Nanobody swaps against phosphoribosyl-ATP pyrophosphatase

The target, phosphoribosyl-ATP pyrophosphatase from Bacillota: MEDVLTELYEVVTQRHENPQEGSYTCYLFDQGLDKILKKVGEESAETIIAAKNGIKEDTVGEISDLLFHLVVMMKNEGITPDDVKAELSKRHQKSGNLKKFHQVDKNT

The starting nanobody, numbered sequentially along its chain: DVQLQESGGGLVQAGGSLRLSCAASGSVDRFLMIGWWRQAPGKEREFVARIIGKTQTELADSVKGRFTISIDSAENTLALQMNRLKPEDTAVYYCFADDYRVYWGQGTQVTVSS

Predicted structure:
């Protein structure tokens, strides 16, 4: 299974290219950016509320809903999973303090 | 998979009321969007009403003020209350739901006689 970001993006992309009656994803694209952004904000607030309530199953659900809406926003704006992964990988390199010809010797 | 089953259709005089129900095999509270479409003979399917994210309702202009959509969490059903029915409301009414996949019911016939 690839990471969830890539898998969600593929599903959302399919919905974007193959419109279906009754599809919530298609509804979001038809409504446009302002609606999509509103949903991102709403799901962010719901995630905070769920986390403060302390019920894990609810929090997992709200995190999943937030991630989905972020992916819809990404597709609408032409942002790919690779764009986000590249930025995150760049931050790991900076904090990892890696150099060329880094000592690769193993300790024992 | 989710299964959807409509009920409550039938024959009614113009000006009358009907209440449609849609039972789901999964929890109706977890759908991202749930609602109703309808199709009259020889016509394209048209949107009727939907609930988005459990709280936002939207109705087609042609049914605003006459139809009400709601979720009954205790019975795990979606309902469509149809008041002041007109002959042009005659159609097969389909329940639909989306939880990243779109599911459709088999439809229930509503016939409004003049």
């Amino acid at each position: 299974m690839e990471d969830v970001l890539t898998e969600l993006y593929e599903v959302v992309t399919q919905r974007h290219e193959n419109p279906q009656e009754g599809s919530y994803t298609c509804y979001l694209f038809d409504q446009g950016l302002d609606k999509i952004l509103k949903k991102v904000g709403e799901e962010s607030a719901e995630t905070i509320i769920a986390a403060k309530n302390g019920i894990k199953e609810d929090t997992v659900g709200e995190i999943s809903d937030l991630l989905f809406h972020l992916v819809v926003m990404m597709k609408n704006e032409g942002i790919t999973p690779d764009d986000v992964k590249a930025e995150l990988s760049k931050r790991h390199q900076k904090s990892g303090n890696l150099k060329k010809f880094h000592q690769v010797d193993k300790n024992t | 998979d989710v299964q959807l089953q409509e009920s409550g259709g039938g024959l009614v005089q113009a000006g009358g009321s009907l209440r449609l129900s849609c039972a789901a095999s999964g929890s109706v509270d977890r759908f991202l969007m749930i609602g109703w479409w309808r199709q009259a003979p020889g016509k394209e399917r048209e949107f009727v009403a939907r609930i988005i994210g459990k709280t936002q309702t939207e109705l087609a202009d042609s049914v605003k003020g006459r139809f009400t959509i709601s979720i009954d969490s205790a019975e795990n059903t979606l309902a469509l209350q149809m008041n002041r029915l007109k002959p042009e409301d005659t159609a097969v009414y389909y329940c639909f739901a989306d939880d990243y996949r779109v599911y459709w019911g088999q439809g229930t016939q509503v016939t409004v006689s003049s």

Every structure and binding change here comes from a model's assessment of each variant's interface, not from measurement.

What happens when the binder's CDR3 takes the swap p.Tyr100Phe?

Prediction: The swap is neutral, and the starting design stays. Tyr100 rests against target Phe68, hydrogen-bonds to target Asp65, and uses its backbone to bond to target Arg15. Phenylalanine, which lacks the hydroxyl, keeps only the Phe68 contact. That seems to be enough, suggesting that the ring matters more than the hydrogen bonds.

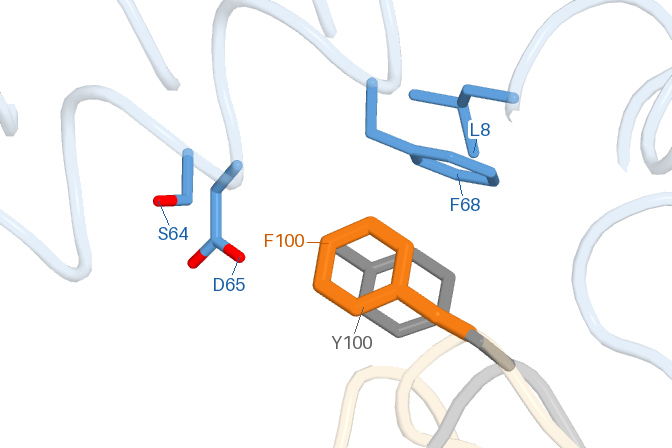
Close-up of p.Tyr100Phe near target Asp65 and Phe68, with the old side chain in gray, the new one in orange and target residues in blue. Throughout, dashed lines are the polar contacts of just the one model drawn; only those that persist from model to model count as bonds in the text.

How does p.Leu32Phe, in CDR1, affect the design?

Prediction: Predicted affinity is higher, making this the best design so far. Leu32 touches only target Tyr24, whereas phenylalanine also reaches Asp65, Phe68 and His69. Fuller coverage of this largely aromatic helical patch probably outweighs the loss of hydrogen bonds from binder Glu58 to target Tyr27 and from binder Tyr100 to target Arg15.

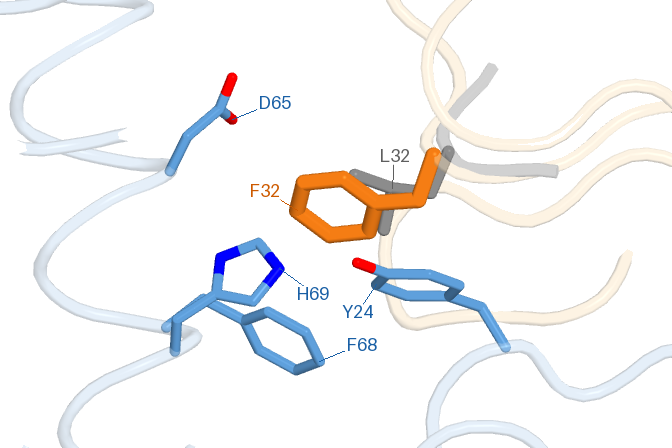
Close-up of p.Leu32Phe with target Tyr24, Asp65, Phe68 and His69.

What comes of combining p.Phe32His in CDR1, p.Ile52Leu in CDR2 and p.Asp98Glu in CDR3?

Prediction: The combination is deleterious and is dropped. His32 stays against the target's aromatic patch and hydrogen-bonds to Asp65, while Leu52, like isoleucine, touches target Tyr24 and Tyr27. The longer Glu98 adds hydrogen bonds to target Ser23 and Thr25. However, binder Arg50 leaves target Tyr27, and binder Val102 leaves target Gly22 and Ser23. No single swap can be blamed, but extra hydrogen bonds evidently do not guarantee a gain.

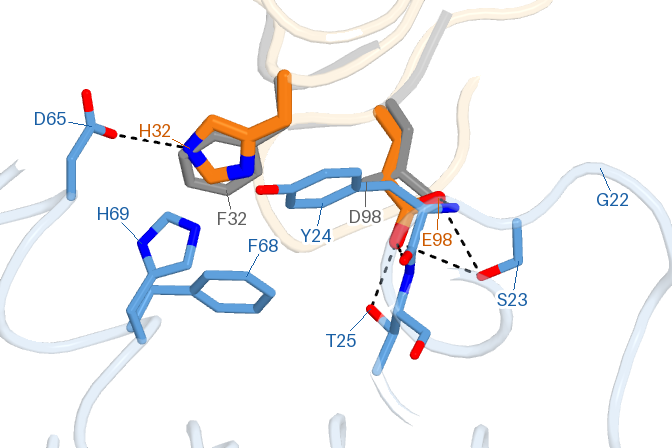
Close-up of p.Asp98Glu and p.Phe32His with target Ser23, Tyr24, Thr25, Asp65, Phe68 and His69.

Does p.Arg30Lys, in CDR1, change anything?

Prediction: Predicted affinity is essentially unchanged, so Arg30 remains. The arginine only grazes target Gly61, and lysine finds no lasting partner. Binder Glu58 and Tyr100 regain their hydrogen bonds to target Tyr27 and Arg15, to no clear benefit. Either positive side chain seems acceptable at this edge of the interface.

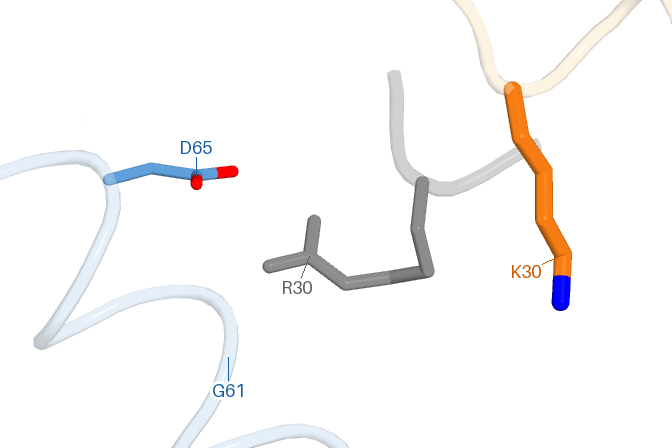
Close-up of p.Arg30Lys with target Gly61 and Asp65.

What is the effect of p.Asp98Ala in CDR3?

Prediction: This swap is neutral and is not kept. Asp98 lies against target Ser23 and Tyr24 and hydrogen-bonds to the Tyr24 backbone; alanine merely brushes Gly22 and Tyr24. Binder Met33 and Ile52 also lose touch with target Ser23 and Tyr24, respectively. Perhaps the aspartate's bond only just repays the cost of taking a charge out of water.

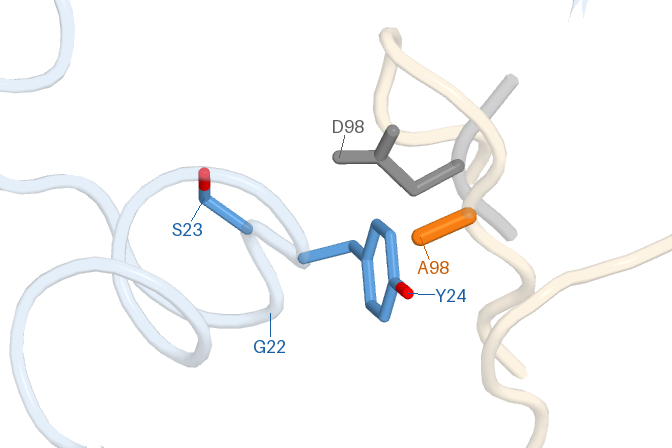
Close-up of p.Asp98Ala with target Gly22, Ser23 and Tyr24.

How does a candidate with p.Phe32Tyr in CDR1, p.Arg50Trp in CDR2 and p.Arg101His in CDR3 fare?

Prediction: Predicted affinity is lower, and the candidate is set aside. Beforehand, Phe32 covers the target's aromatic patch, Arg50 leans on target Tyr27, and Arg101 skims target Arg15. Afterwards, the model cannot place the binder reliably, so there are no new contacts to interpret. Added bulk at 32 or 50 could interfere, but that is conjecture.

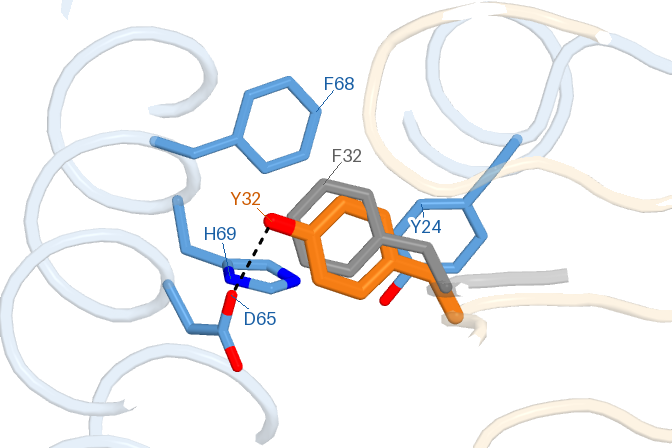
Close-up of p.Phe32Tyr with target Tyr24, Asp65, Phe68 and His69.

What does reversing a CDR3 charge with p.Asp99Arg do?

Prediction: The swap is beneficial and joins Phe32 in the best design so far. Asp99 has no stable contact with the target. Arginine forms a salt bridge with target Asp65 and a hydrogen bond to the Gly61 backbone, and binder Tyr100 recovers its backbone bond to target Arg15. A long, positive side chain plausibly suits this acidic spot better than another negative one.

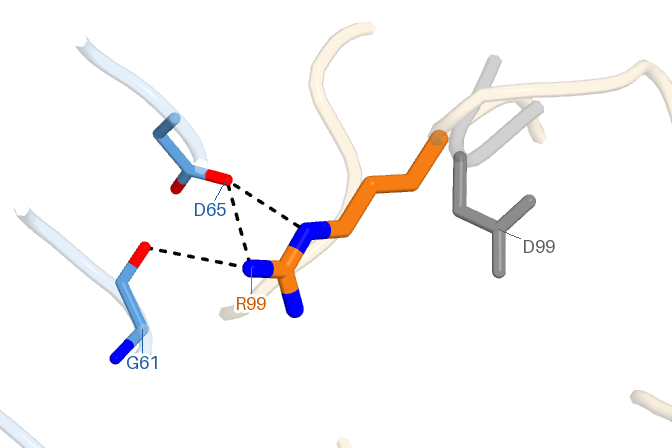
Close-up of p.Asp99Arg with target Gly61 and Asp65.

What follows from p.Met33Asn in CDR1?

Prediction: Predicted affinity falls, so Met33 is retained. Methionine spans target Gly22, Ser23, Tyr24 and Tyr27. The shorter, polar asparagine bonds to the Gly22 backbone and otherwise touches only Tyr24. Binder Arg50, Phe96 and Asp98 also lose packing in this region. New contacts from binder Arg30 to target Gly61 and binder Lys54 to target Asp65 apparently cannot replace that nonpolar fit.

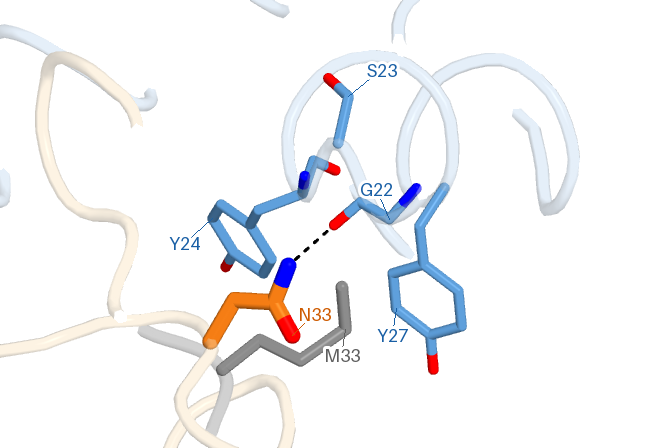
Close-up of p.Met33Asn with target Gly22, Ser23, Tyr24 and Tyr27.

How does the design respond to p.Tyr100Glu in CDR3?

Prediction: The change is deleterious and is discarded. Glutamate preserves the backbone bond to target Arg15 but gives up tyrosine's contacts with Phe68 and Asp65. Binder Asp98 gains a salt bridge to target Arg15, and binder Val102 meets target Gln20. Losing the ring and placing an acid near Asp65 probably cost more than these additions return.

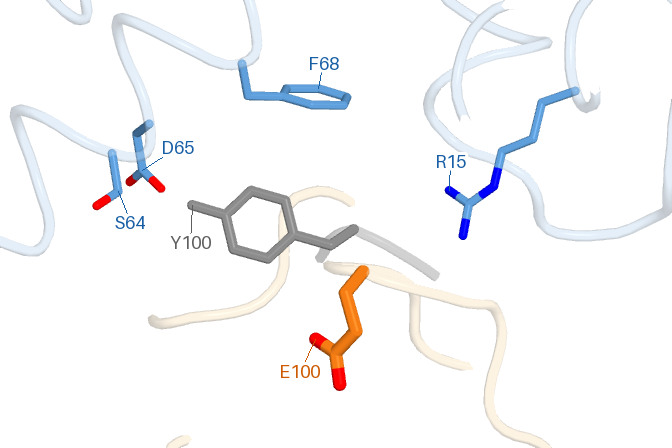
Close-up of p.Tyr100Glu with target Arg15, Asp65 and Phe68.

Where does p.Phe32Met, in CDR1, leave the design?

Prediction: It has lower predicted affinity, and Phe32 stays. Methionine reaches the same target residues, Tyr24, Asp65, Phe68 and His69, so the contacts alone do not explain the result. Its flexible chain may fit the patch less snugly or cost more to hold still.

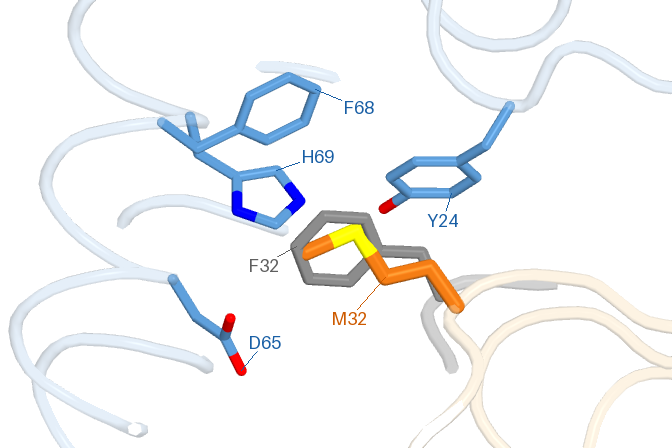
Close-up of p.Phe32Met with target Tyr24, Asp65, Phe68 and His69.

How does p.Arg99Lys, in CDR3, compare?

Prediction: The exchange is neutral, leaving Arg99 in place. Lysine keeps the salt bridge to target Asp65 but not the hydrogen bond to the Gly61 backbone, while binder Glu58 settles against target Tyr27. The positive charge, shared by both side chains, therefore looks like the useful feature.

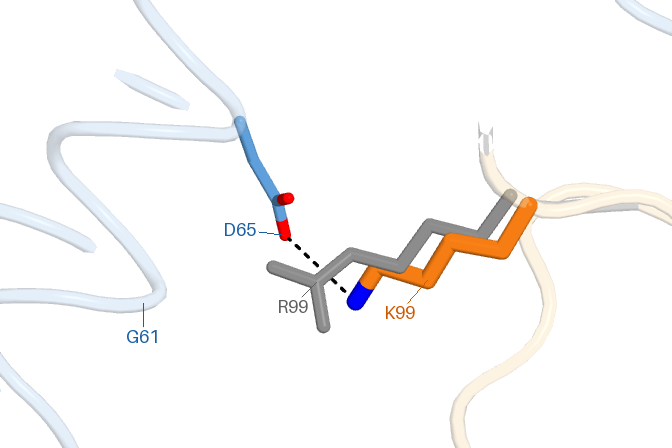
Close-up of p.Arg99Lys with target Gly61 and Asp65.

What if p.Tyr100Gly removes this CDR3 side chain?

Prediction: Predicted affinity drops, and the swap is rejected. Tyrosine's contacts with target Arg15, Asp65 and Phe68 all disappear. Glycine offers nothing to set against Phe68 and may also loosen the loop. Since phenylalanine is tolerated here, the missing ring is a likelier cause than the missing hydrogen bonds.

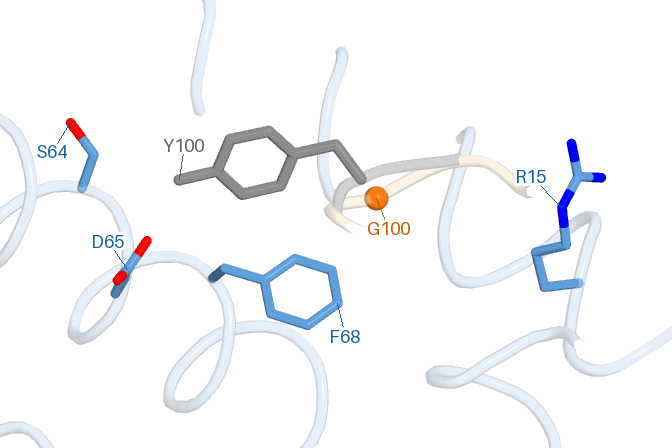
Close-up of p.Tyr100Gly with target Arg15, Asp65 and Phe68.

What does p.Arg50Leu do in CDR2?

Prediction: It is deleterious, so Arg50 is kept. Arginine lies against target Tyr27, while leucine makes no persistent contact with the target. Arginine's length and flat, charged end can suit an aromatic ring; leucine, although hydrophobic, is probably too short to get there.

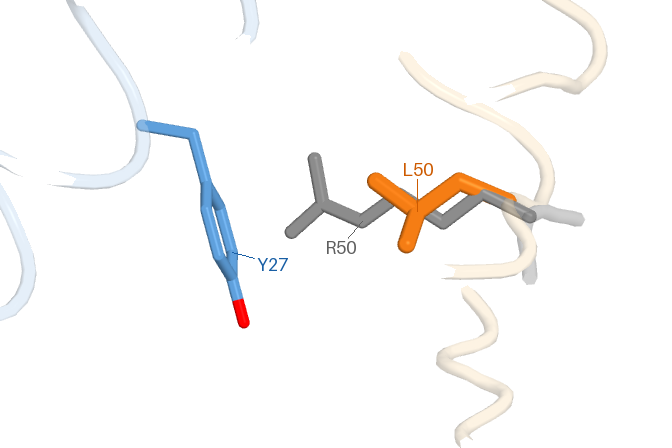
Close-up of p.Arg50Leu with target Tyr27.

What is the outcome of p.Phe32Asn in CDR1?

Prediction: Predicted affinity is much lower, and the best design so far stands. Asparagine holds on to target Tyr24 but loses Asp65, Phe68 and His69. The starting leucine also touches only Tyr24, so reach may not be the whole story: a small polar amide is likely a poor match for these rings.

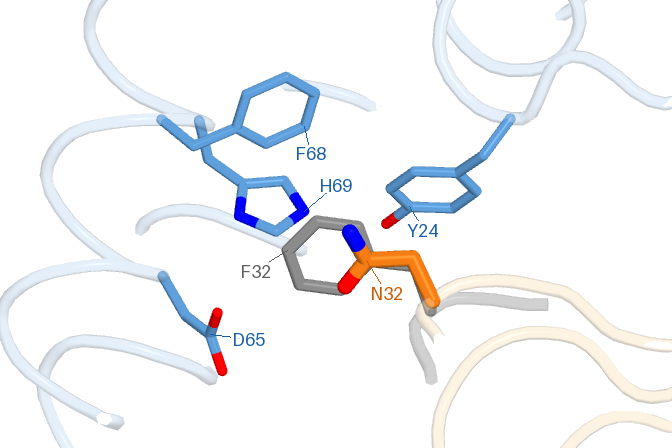
Close-up of p.Phe32Asn with target Tyr24, Asp65, Phe68 and His69.

What happens with p.Phe32Leu in CDR1, p.Gln56Glu in CDR2 and p.Val102Thr in CDR3 together?

Prediction: The combination is strongly beneficial, and all three swaps enter the best design so far, alongside Arg99. The restored Leu32 lacks phenylalanine's contact with target Asp65 but now reaches Phe68 and His69 as well as Tyr24. Glu56 replaces glutamine's hydrogen bonds to target Tyr27 and Lys35 with a salt bridge to Lys35. Thr102 keeps valine's contact with target Gly22 but not Ser23, and binder Tyr100 loses its bond to target Arg15. The new charge pair is a plausible contributor, though the gain cannot be assigned to any one swap.

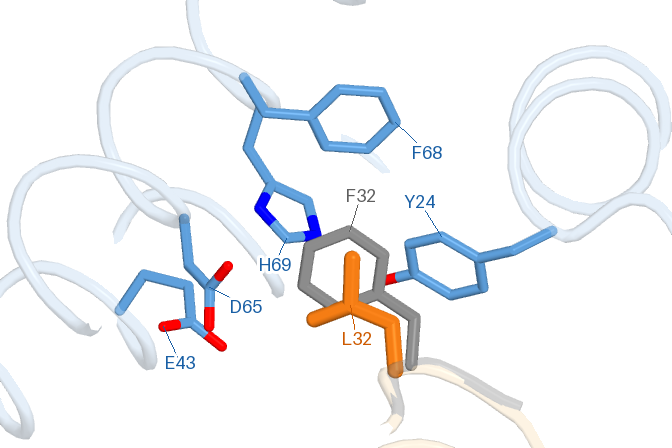
Close-up of p.Phe32Leu with target Tyr24, Glu43, Asp65, Phe68 and His69.

How do p.Ile52Leu in CDR2 and p.Phe96Leu and p.Asp98Asn in CDR3 work as a set?

Prediction: Together they lower predicted affinity, and none is adopted. Leu52 still touches target Tyr24 and Tyr27, and Leu96 still touches Gly22. Asn98 stays against target Tyr24 but loses the bond to its backbone and the Ser23 contact. Binder Met33 slips off target Tyr27, although binder Trp37, Glu58 and Thr102 gain contacts. The cause is unresolved, especially as alanine is tolerated at 98.

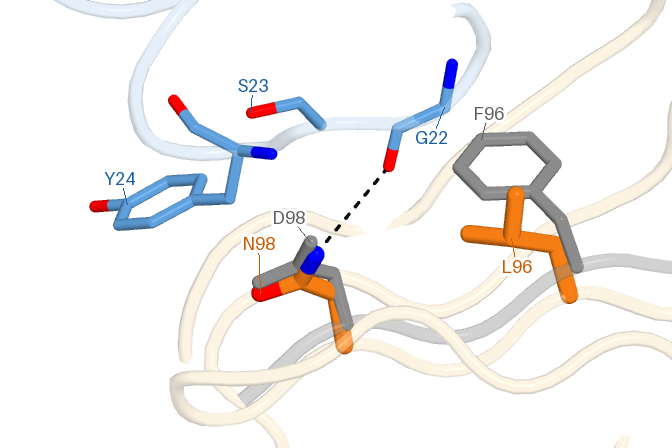
Close-up of p.Asp98Asn and p.Phe96Leu with target Gly22, Ser23 and Tyr24.

What does p.Tyr100Gly do in CDR3 now that the binder carries Leu32, Glu56 and Thr102?

Prediction: It is again deleterious, and Tyr100 stays. Here tyrosine packs against target Phe68 and hydrogen-bonds to Asp65, including its backbone; glycine does neither. Binder Leu32 also loses target His69, and binder Arg99 loses target Gly61, suggesting that the ring helps position its neighbours.

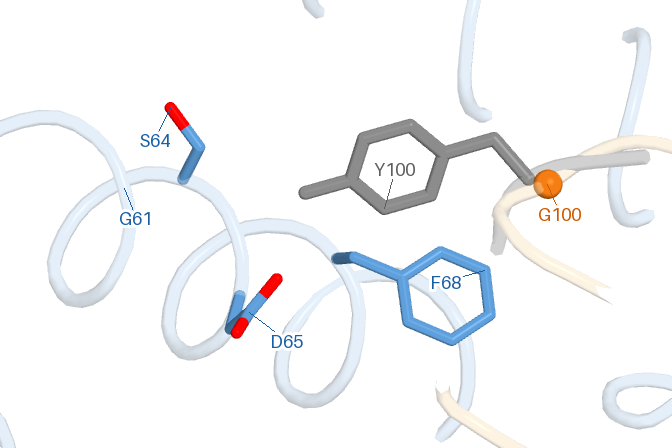
Close-up of p.Tyr100Gly with target Gly61, Ser64, Asp65 and Phe68.

And what about p.Tyr100Trp at the same CDR3 position?

Prediction: Predicted affinity declines, so tyrosine is retained. Tryptophan keeps target Phe68, adds Ser64 and makes a backbone bond to Arg15, but loses the hydrogen bonds to Asp65. Phenylalanine does without those bonds at no clear cost in the starting design, so the larger double ring may simply fit less well.

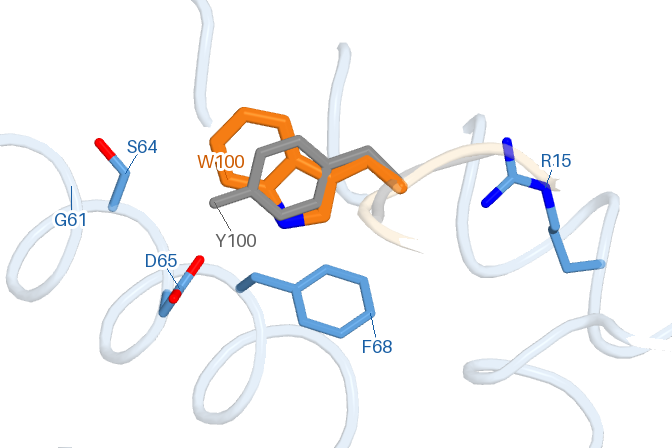
Close-up of p.Tyr100Trp with target Arg15, Ser64, Asp65 and Phe68.

What results from p.Leu32Ile in CDR1?

Prediction: The swap is strongly deleterious and is not carried forward. Isoleucine touches target Tyr24 but loses leucine's contacts with Phe68 and His69. Binder Arg99 and Tyr100 also lose their bonds to the backbones of target Gly61 and Asp65. The two side chains are the same size, so shape is the likely problem: isoleucine branches closer to the backbone.

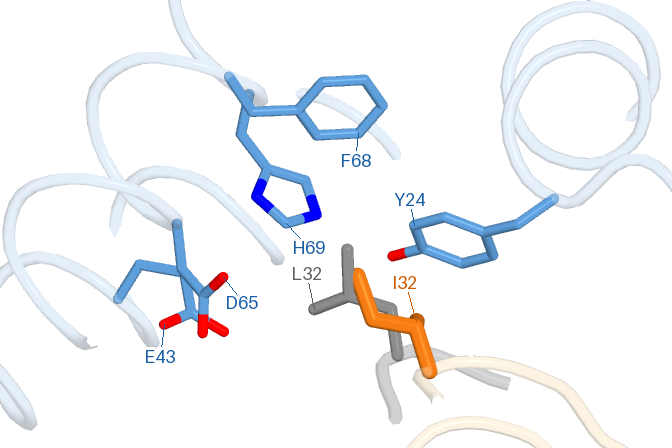
Close-up of p.Leu32Ile with target Tyr24, Asp65, Phe68 and His69.

The best design overall carries p.Gln56Glu, p.Asp99Arg and p.Val102Thr, with position 32 back at leucine. It has a confidently modelled interface and much higher predicted affinity than the start.

Its sequence is: DVQLQESGGGLVQAGGSLRLSCAASGSVDRFLMIGWWRQAPGKEREFVARIIGKTETELADSVKGRFTISIDSAENTLALQMNRLKPEDTAVYYCFADRYRTYWGQGTQVTVSS

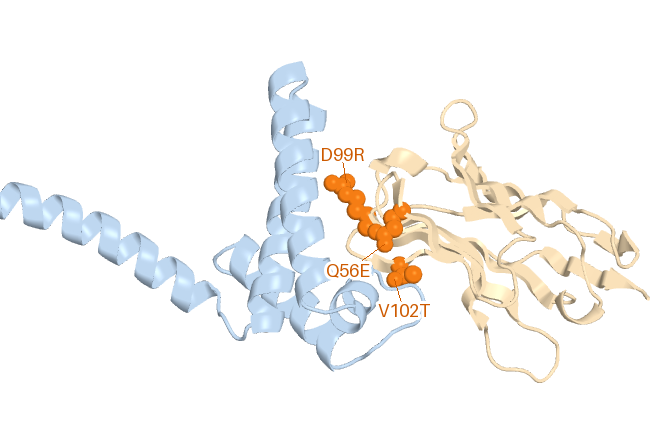
The whole final complex, with the target in pale blue, the binder in pale orange and side chains that differ from the start as orange spheres.

What does this target want from a binder?

The predictions favor well-shaped nonpolar side chains against the target's aromatic residues. Binder position 32 needs leucine or phenylalanine facing target Tyr24, Phe68 and His69. Position 100 needs a single ring, tyrosine or phenylalanine, against target Phe68. Met33 and Arg50 are worth keeping for their reach to target Tyr27. Binder Ile52 also covers target Tyr24 and Tyr27, while Trp37, Arg45, Phe96 and Trp104 hold the target loop at Glu21 and Gly22, though none of these is tested alone.

The predictions also favor complementary charges: arginine or lysine at binder position 99 opposite target Asp65, and possibly glutamate at 56 opposite target Lys35. Glu56 and Thr102 are supported only as part of a combination. Binder positions 30 and 98 tolerate lysine and alanine, respectively.

The modelled results argue against asparagine, isoleucine or methionine at 32, asparagine at 33, leucine at 50, and glycine, glutamate or tryptophan at 100. Above all, they discourage trading close packing for extra hydrogen bonds.